Biochemist: The target is a DUF3870 domain-containing protein from Eubacteriales, with this sequence: MTVYDRNTVYFSAYAKLPCEMPSAHLNQNLDIGLIINYETGIVVGMSCTLITSDTKDFLKSIIVGYPIKELGIEPLIEEIKFRFLGASQKAVCVVLKATYEKYLAWMEAQFAKD

The starting nanobody, numbered sequentially along its chain, is: QVQLVESGGGLVQPGGSLRLSCAASGSDISGSHMGWYRQAPGKQRELVAHISNHGFTAYADSVKGRFTISRDNAKNTVYLQMNSLKPEDTAVYYCNEWRADEGNKDKSSLSGYISWGQGTQVTVSS

Modelled complex:
């Protein structure tokens, strides 16, 4: 089991899978979580409801290590659009943007006054 | 053990150019995300440029259009080309590496996938 640093926080969101996707009859929602170290601003882990471990590992190779605090979400989205050409690409991008917005809201609530 | 060694810093006049290098040993950077950061005296370390393991780049707004990050995986090296330098670019420049999921045997140190160099000084002054 992976043990995360005390400065890490988990954020997640979901989106509906497109009706034409092969996985639609198995799972109606794509759920993605990001584990972010709020001190370094780097994504240190992720989870998702994609079925195959290879698909999860491919997305993980793009997303984990990304400096989300300083760069925001859009450079990450651009790489996913270029490299992840699966049927769930749009849903992945939607969920990642939603998860990022939760991270921003949390960071503002915790550190805006300090 | 992973070592990152920066070079190419120095003193340059405003408007000038420098090229920084970051040579890695103890790891193969081809699977890694790489970045350049800088820290001026009395300020926090800030990201300057990022290059993904696949070559996608992103930059801090303050350096867009002036700085270019690149990688040469065959030489295990990352570069930062700095053009149109300004006095506010004066800082110690550090490179970093985020290695993808590899044998992290210490259950308390997942954030230890980051390795940092010792830094190279860049001074922009007339």
């Amino acid at each position: 089991m992976t043990v995360y640093d005390r400065n890490t926080v988990y954020f997640s969101a979901y989106a509906k899978l497109p009706c034409e996707m092969p996985s639609a009859h198995l799972n109606q929602n794509l759920d993605i979580g990001l584990i972010i170290n709020y001190e370094t601003g780097i994504v240190v882990g992720m989870s998702c409801t994609l079925i195959t471990s290879d698909t999860k590992d491919f997305l993980k190779s793009i997303i984990v290590g990304y400096p989300i605090k300083e760069l925001g979400i859009e450079p990450l989205i651009e790489e996913i659009k270029f490299r992840f050409l699966g049927a769930s690409q749009k849903a992945v991008c939607v969920v990642l943007k939603a998860t990022y917005e939760k991270y921003l809201a949390w960071m503002e609530a915790q550190f805006a006054k300090d | 053990q992973v070592q990152l060694v920066e070079s190419g810093g120095g003193l340059v006049q405003p408007g000038g150019s420098l090229r920084l290098s970051c040579a890695a040993s103890g790891s193969d950077i081809s699977g890694s995300h790489m970045g350049w950061y800088r820290q001026a005296p009395g300020k926090q370390r800030e990201l300057v440029a990022h290059i993904s393991n696949h070559g996608f780049t992103a930059y801090a707004d303050s350096v867009k259009g002036r700085f270019t990050i690149s990688r040469d995986n065959a030489k295990n090296t990352v570069y930062l080309q700095m053009n149109s330098l300004k006095p506010e670019d004066t800082a110690v420049y550090y490179c970093n590496e985020w290695r993808a999921d590899e044998g992290n045997k210490d259950k308390s140190s997942l954030s230890g996938y980051i390795s940092w160099g010792q830094g190279t000084q860049v001074t922009v002054s007339s």

Structural biologist: All structures and outcomes here come from computed predictions, not measured affinities.

Biochemist: What happens to the binder with histidine in place of Tyr59 and serine in place of Asp101?

Structural biologist: Predicted binding is essentially unchanged, so the starting design stays. Tyr59 in CDR2 only grazes the target's Leu71, and histidine makes no lasting contact. Neither residue at 101 in CDR3 engages the target. The binder's Asn53 gains a hydrogen bond to the backbone of target Ser61, without evident benefit.

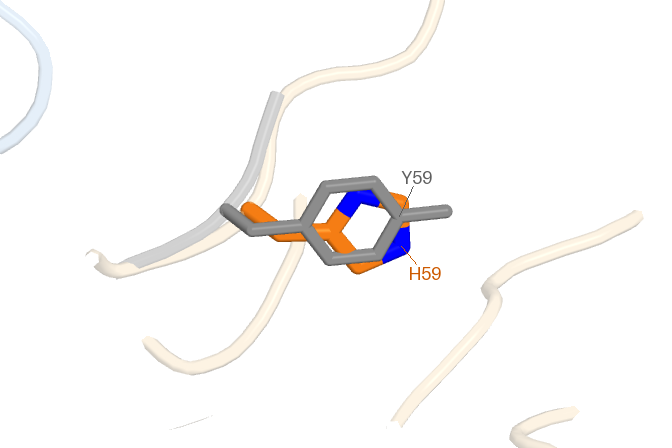
Histidine in place of Tyr59, with no target residue near enough to draw; close-ups show old side chains gray, new ones orange and target residues blue. Dashes in these pictures mark polar contacts in a single prediction; the text goes by what most predictions agree on, which may be fewer bonds.

Biochemist: And tyrosine in place of Trp98, in CDR3?

Structural biologist: That is predicted to boost binding, making this the best design so far. Both rings rest against the target's Ile42, Val44, Val64 and Gly65, so the smaller one may simply fit this nonpolar patch better. The bond from binder Asn53 appears again, though it brought no gain before.

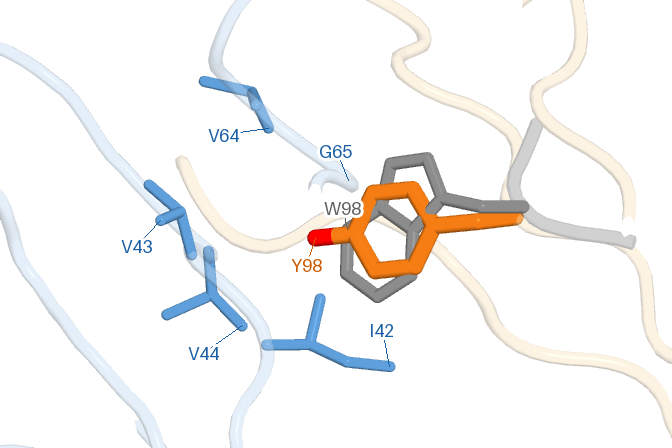
Tyrosine in place of Trp98, with target Ile42, Val44, Val64 and Gly65.

Biochemist: Keeping Tyr98, what about isoleucine in place of Thr57 and valine in place of Ala100?

Structural biologist: Predicted binding is much weaker, and both are dropped. Position 57 in CDR2 stays clear of the target. Val100 in CDR3 newly meets target Ser61, while binder Asn53 loses its bond to that residue. Valine may crowd the spot, but neither change is isolated.

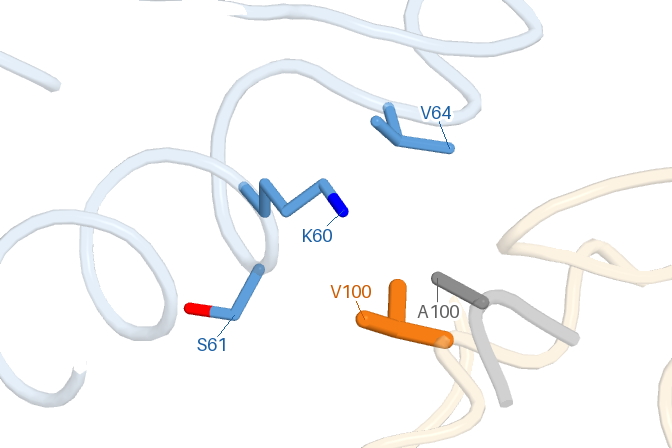
Valine in place of Ala100, with target Lys60, Ser61 and Val64.

Biochemist: Next, arginine in place of Tyr59 and lysine in place of Ser111?

Structural biologist: The pair is predicted to diminish binding and is set aside. Arginine, like tyrosine, only skims target Leu71. Ser111 in CDR3 makes a backbone-to-backbone hydrogen bond with target Val44, whereas lysine merely brushes Thr2, Val3 and Val44. Losing that bond may loosen the loop.

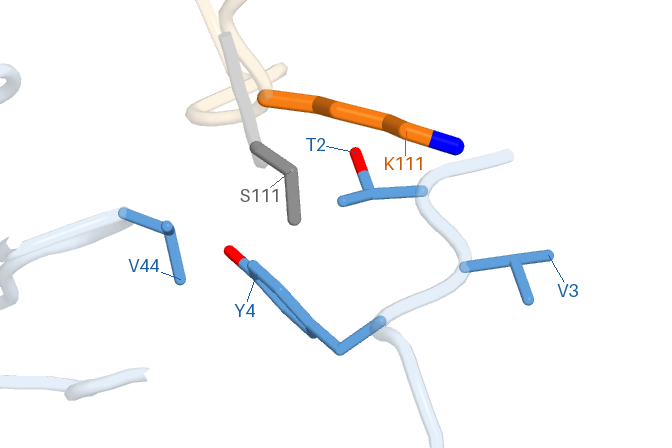
Lysine in place of Ser111, with target Thr2, Val3, Tyr4 and Val44.

Biochemist: Within CDR3, what about valine in place of Ala100, glycine in place of Ser108 and isoleucine in place of Gly112?

Structural biologist: Predicted binding is far weaker, so none is kept. The original residues at most graze the target, Ser108 at Met1 and Thr2, and Gly112 at Val44. The variant has no reliable pose, so contacts cannot explain the loss.

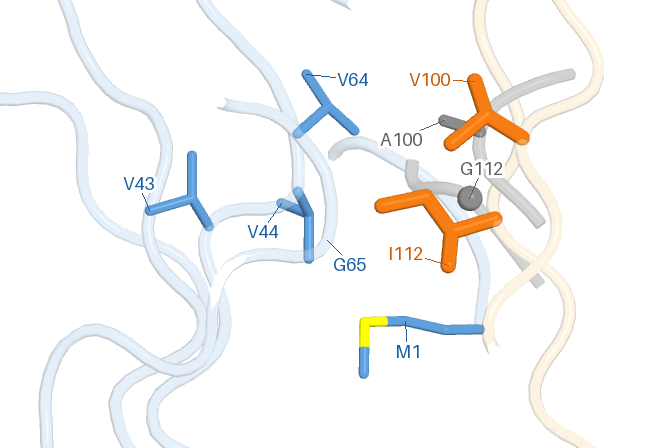
Isoleucine in place of Gly112 and valine in place of Ala100, with target Val44, Val64 and Gly65.

Biochemist: And glycine in place of Lys107, with isoleucine in place of Leu110?

Structural biologist: Predicted binding holds level, and the best design so far stands. Position 107 makes no stable contact either way. Leu110 lies against the target's Thr2 and Tyr4, while isoleucine meets Val64, perhaps an even trade of nonpolar contacts for CDR3.

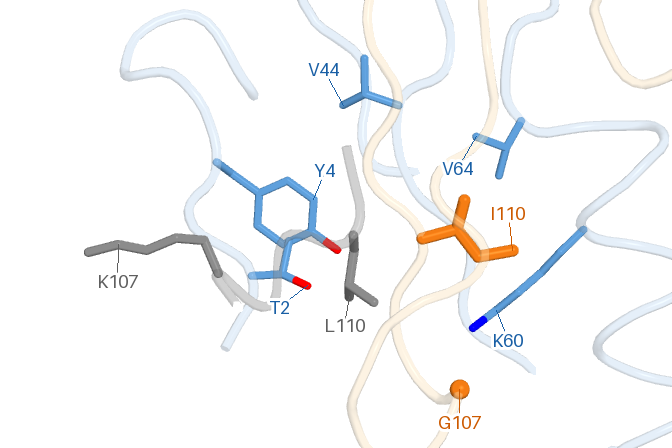
Isoleucine in place of Leu110 and glycine in place of Lys107, with target Thr2, Tyr4 and Val64.

Biochemist: What comes of tyrosine in place of His33, histidine in place of Tyr98 and proline in place of Ser108?

Structural biologist: They are predicted to diminish binding sharply and are discarded. His33 in CDR1 hydrogen-bonds to the target backbone at Ser61 and Val64, an arrangement the longer tyrosine may not match. Histidine at 98 is more polar for a nonpolar patch, and proline restricts the loop. With no dependable pose, these remain possibilities.

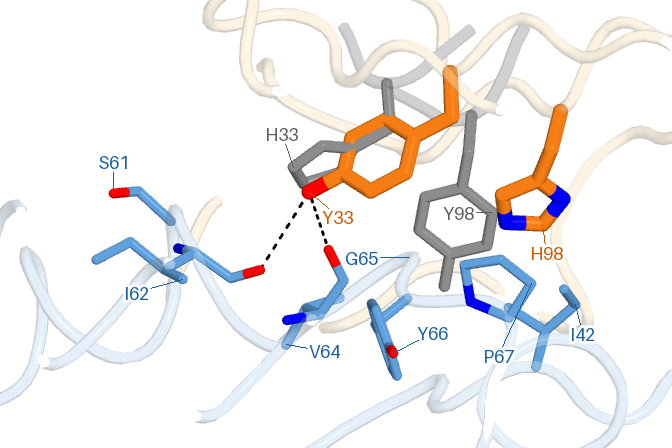
Tyrosine in place of His33 and histidine in place of Tyr98, with target Ile42, Ser61, Val64 and Gly65.

Biochemist: How about tyrosine in place of His54 and glycine in place of Lys107?

Structural biologist: Predicted binding is stronger, and both enter the best design so far. His54 in CDR2 hydrogen-bonds to target Arg83. Tyrosine gives up that bond but lies against both Arg83 and Phe82, plausibly a better use of an aromatic surface. Gly107 makes no contact, yet could reshape CDR3, so the credit stays undivided. Elsewhere, binder Ser109 gains a hydrogen bond to target Tyr4, and binder Phe56 leaves Arg83.

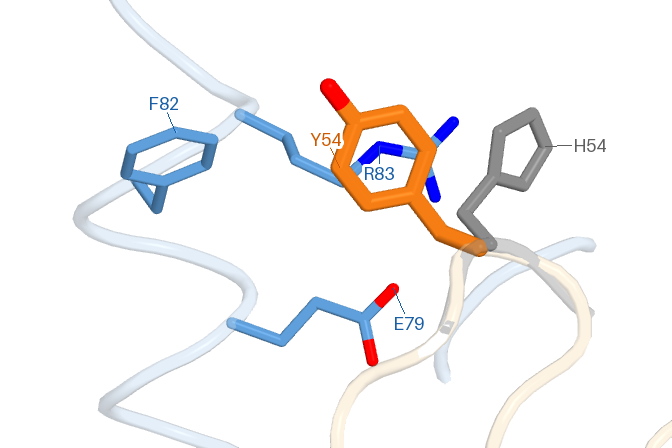
Tyrosine in place of His54, with target Glu79, Phe82 and Arg83.

Biochemist: From there, arginine in place of Ser109, threonine in place of Gly112 and leucine in place of Ile114?

Structural biologist: This step is predicted to boost binding, and all three CDR3 changes carry forward. Arg109 loses serine's bond and packing with target Tyr4, and position 112 has no persistent contact either way. Leu114 settles against target Ile42, which isoleucine only grazed. That hydrophobic contact could help, though it is not tested alone.

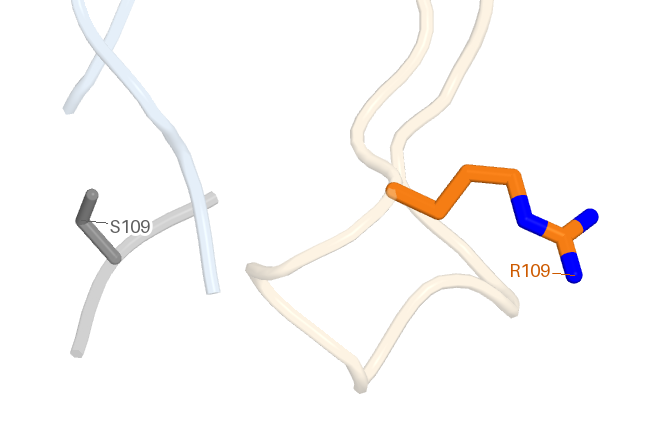
Arginine in place of Ser109, with the old binder laid onto the new pose and no target residue near enough to draw.

Biochemist: What about leucine in place of Phe56 and isoleucine in place of Leu110?

Structural biologist: Much weaker binding is predicted, so neither stays. Phe56 in CDR2 spans the target's Glu79 and Phe82, but leucine reaches only Glu79, and binder Ala58 loses target Pro75. Ile110 trades packing against target Thr2 for a backbone hydrogen bond with Val3. Since isoleucine was tolerated there earlier, the missing ring is the likelier cause.

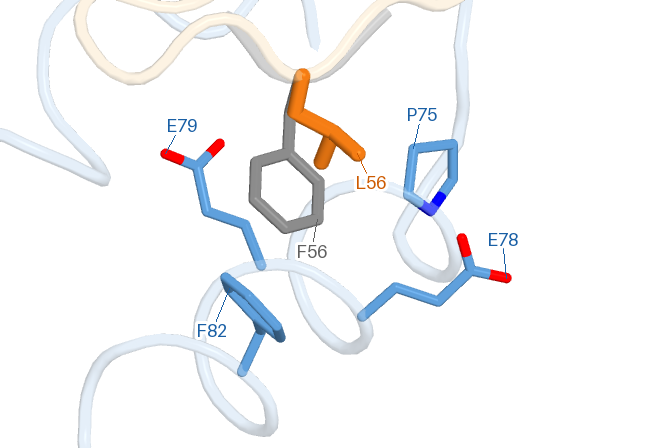
Leucine in place of Phe56, with target Pro75, Glu79 and Phe82.

Biochemist: And serine in place of His50, glutamate in place of Ser52 and tyrosine in place of Leu110?

Structural biologist: Predicted binding is far weaker, and they are left behind. In CDR2, His50 covers target Pro67 and Leu71, and Ser52 hydrogen-bonds to target Glu79. Serine would cover less, glutamate could repel Glu79, and tyrosine adds bulk near target Thr2. No trustworthy pose emerges to distinguish these explanations.

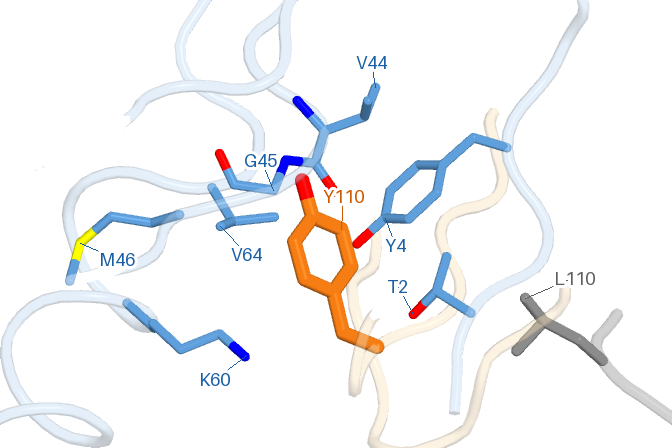
Tyrosine in place of Leu110, laid onto the earlier design's pose, with target Thr2, Tyr4, Val44 and Val64.

Biochemist: What does alanine in place of Gly107 do?

Structural biologist: It leaves predicted binding about the same, so glycine remains. Glycine has no regular contact, and alanine only brushes the target's Thr2 and Val3. This position seems peripheral.

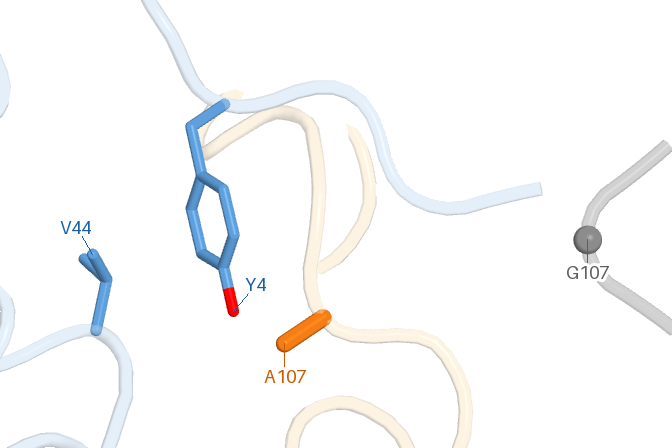
Alanine in place of Gly107, with target Tyr4 and Val44 and the old binder laid onto the new pose.

Biochemist: And phenylalanine in place of Asp101?

Structural biologist: Predicted binding hardly moves, and aspartate stays. Unlike aspartate, the ring reaches the target's Asp57 and Lys60. Meanwhile, binder His33 loses target Ile62, Tyr98 loses target Val44, and Asn53 loses its hydrogen bond. The gains and losses may cancel.

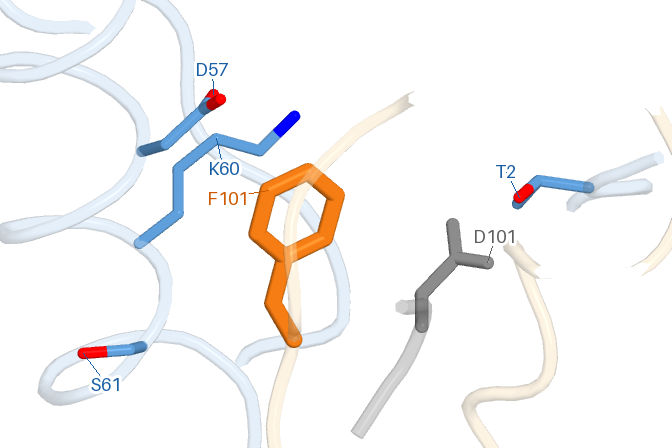
Phenylalanine in place of Asp101, with target Asp57, Lys60 and Ser61.

Biochemist: How about alanine in place of Ser52, methionine in place of Phe56 and glutamate in place of Asp101?

Structural biologist: The trio is predicted to diminish binding greatly and is not kept. Alanine lacks the hydroxyl that bonds to target Glu79. Methionine keeps Glu79 but trades target Phe82 for Tyr66, and position 101 remains out of contact. The pose shifts, with binder Tyr54 leaving Phe82 for Ile62 and Glu79, suggesting that CDR2 has lost its anchoring.

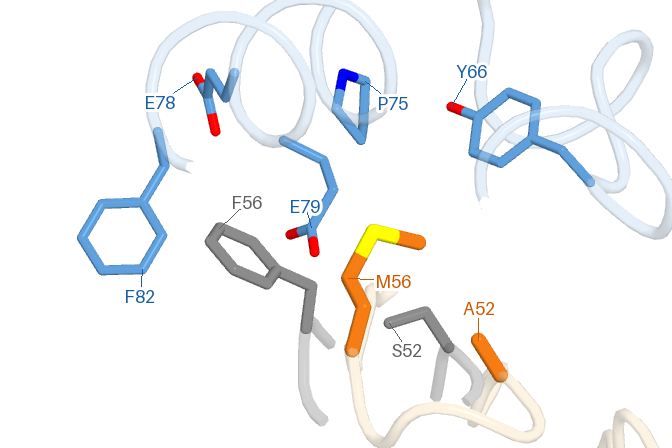
Methionine in place of Phe56 and alanine in place of Ser52, with target Tyr66, Glu79 and Phe82.

Biochemist: What about aspartate in place of Asn53 alone?

Structural biologist: Predicted binding is weaker, so CDR2 keeps asparagine. Its amide can donate a hydrogen bond to the backbone of target Ser61, which charged aspartate cannot. The pose shifts, and binder His33 loses both its backbone bonds. New packing by binder Tyr54 and Phe56 apparently fails to compensate.

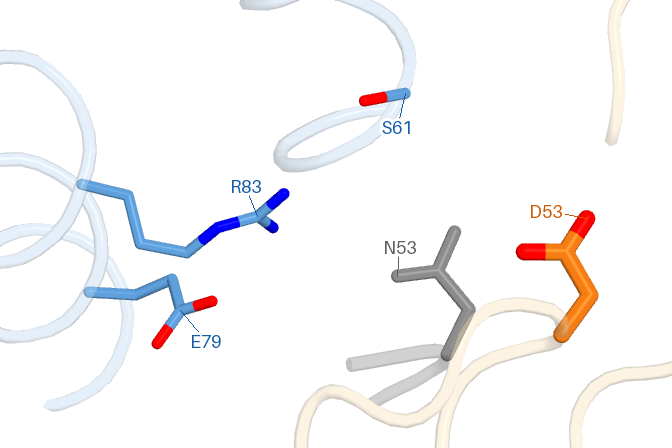
Aspartate in place of Asn53, with target Ser61, Glu79 and Arg83.

Biochemist: Then asparagine in place of Phe56 and methionine in place of Tyr98?

Structural biologist: Far weaker binding is predicted, and both rings stay. No credible pose forms. The pair removes aromatic packing at target Phe82 and at the patch around Ile42 and Val64, and either loss could be responsible.

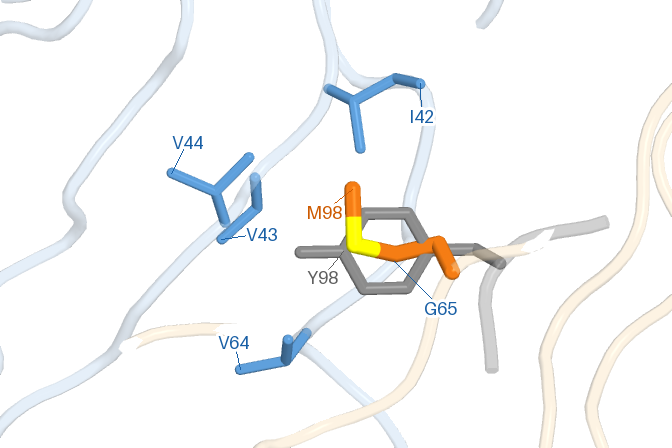
Methionine in place of Tyr98, with target Ile42, Val44, Val64 and Gly65.

Biochemist: And glutamate in place of Ser52, with isoleucine in place of Leu114?

Structural biologist: These are predicted to diminish binding severely, so both are dropped. Glu52 bonds to the backbone of target Tyr66 rather than to Glu79, perhaps avoiding the like charge. Ile114 meets target Thr40 instead of Ile42. In the shifted pose, binder His33 loses its bond to target Ser61, and His50 leaves target Leu71.

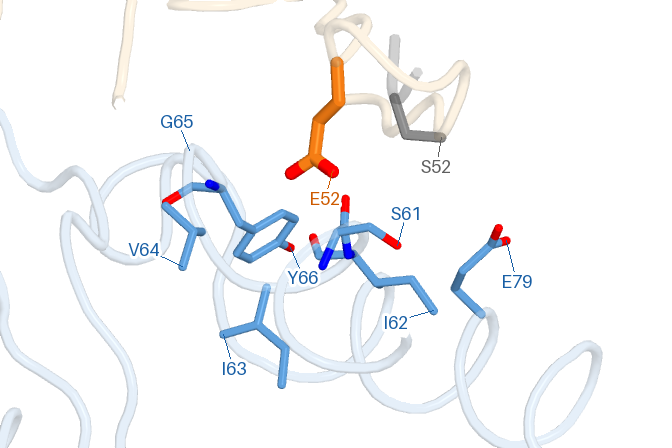
Glutamate in place of Ser52, with target Ser61, Tyr66 and Glu79.

Biochemist: What about isoleucine in place of Tyr54 and lysine in place of Phe56?

Structural biologist: Predicted binding is much weaker, and neither is retained. Both rings that meet target Phe82 are gone. Lysine might pair with target Glu79 in principle, but no convincing pose supports that.

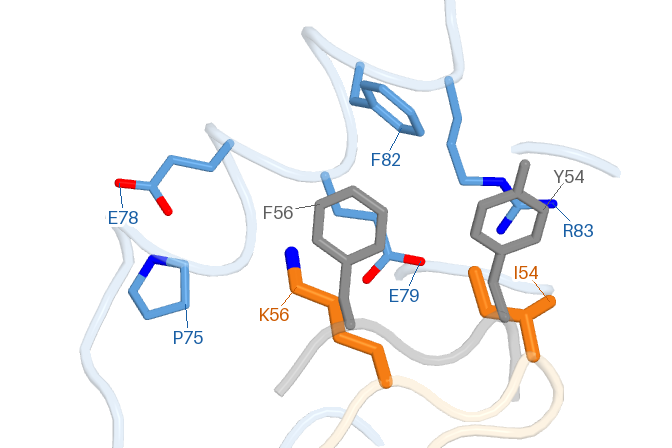
Isoleucine in place of Tyr54 and lysine in place of Phe56, with target Glu79, Phe82 and Arg83.

Biochemist: And leucine in place of Tyr98, with isoleucine in place of Asn104?

Structural biologist: The prediction is for far weaker binding, so the best design so far stands. Leucine keeps target Ile42 and Gly65 but loses Val44 and Val64, which Ile104, at a previously unengaged CDR3 position, only skims. The pose shifts, and binder Leu114 leaves Ile42. Hydrophobicity without a broad ring may be insufficient here.

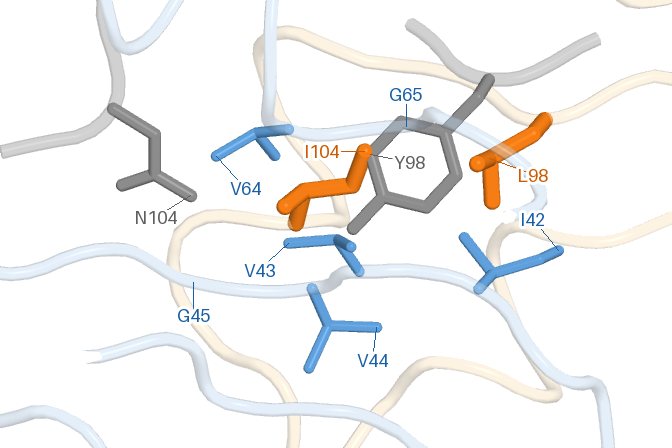
Leucine in place of Tyr98 and isoleucine in place of Asn104, with target Ile42, Val44, Val64 and Gly65.

Biochemist: Which design is best overall?

Structural biologist: The one combining Tyr54, Tyr98, Gly107, Arg109, Thr112 and Leu114. Its modelled interface is confident, and its predicted binding is far stronger than the starting design's: QVQLVESGGGLVQPGGSLRLSCAASGSDISGSHMGWYRQAPGKQRELVAHISNYGFTAYADSVKGRFTISRDNAKNTVYLQMNSLKPEDTAVYYCNEYRADEGNKDGSRLSTYLSWGQGTQVTVSS

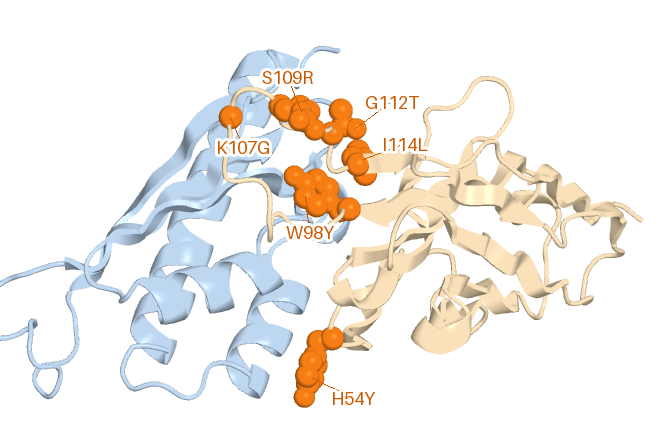
The whole final complex, with the target pale blue, the binder pale orange and side chains that differ from the start as orange spheres.

Biochemist: So what does this target want from a binder?

Structural biologist: The predictions favor aromatic rings on two target patches. Binder Tyr98, preferred over tryptophan, covers Ile42, Val44, Val64 and Gly65, with Leu114 also against Ile42. Binder Tyr54 and Phe56 cover the helix bearing Glu79, Phe82 and Arg83.

They also favor compact hydrogen-bond donors: binder His33 and Asn53 to the target backbone at Ser61, His33 also at Val64, and Ser52 to Glu79. Binder His50, Ala58 and framework Leu47 supply packing around target Leu71, although the last two are never varied. Binder positions 101 and 107 look tolerant.

The predictions argue against acidic side chains at binder positions 52 and 53, valine at 100, and losing the rings at 56 or 98. Except at 53, those warnings rest on changes made in combination.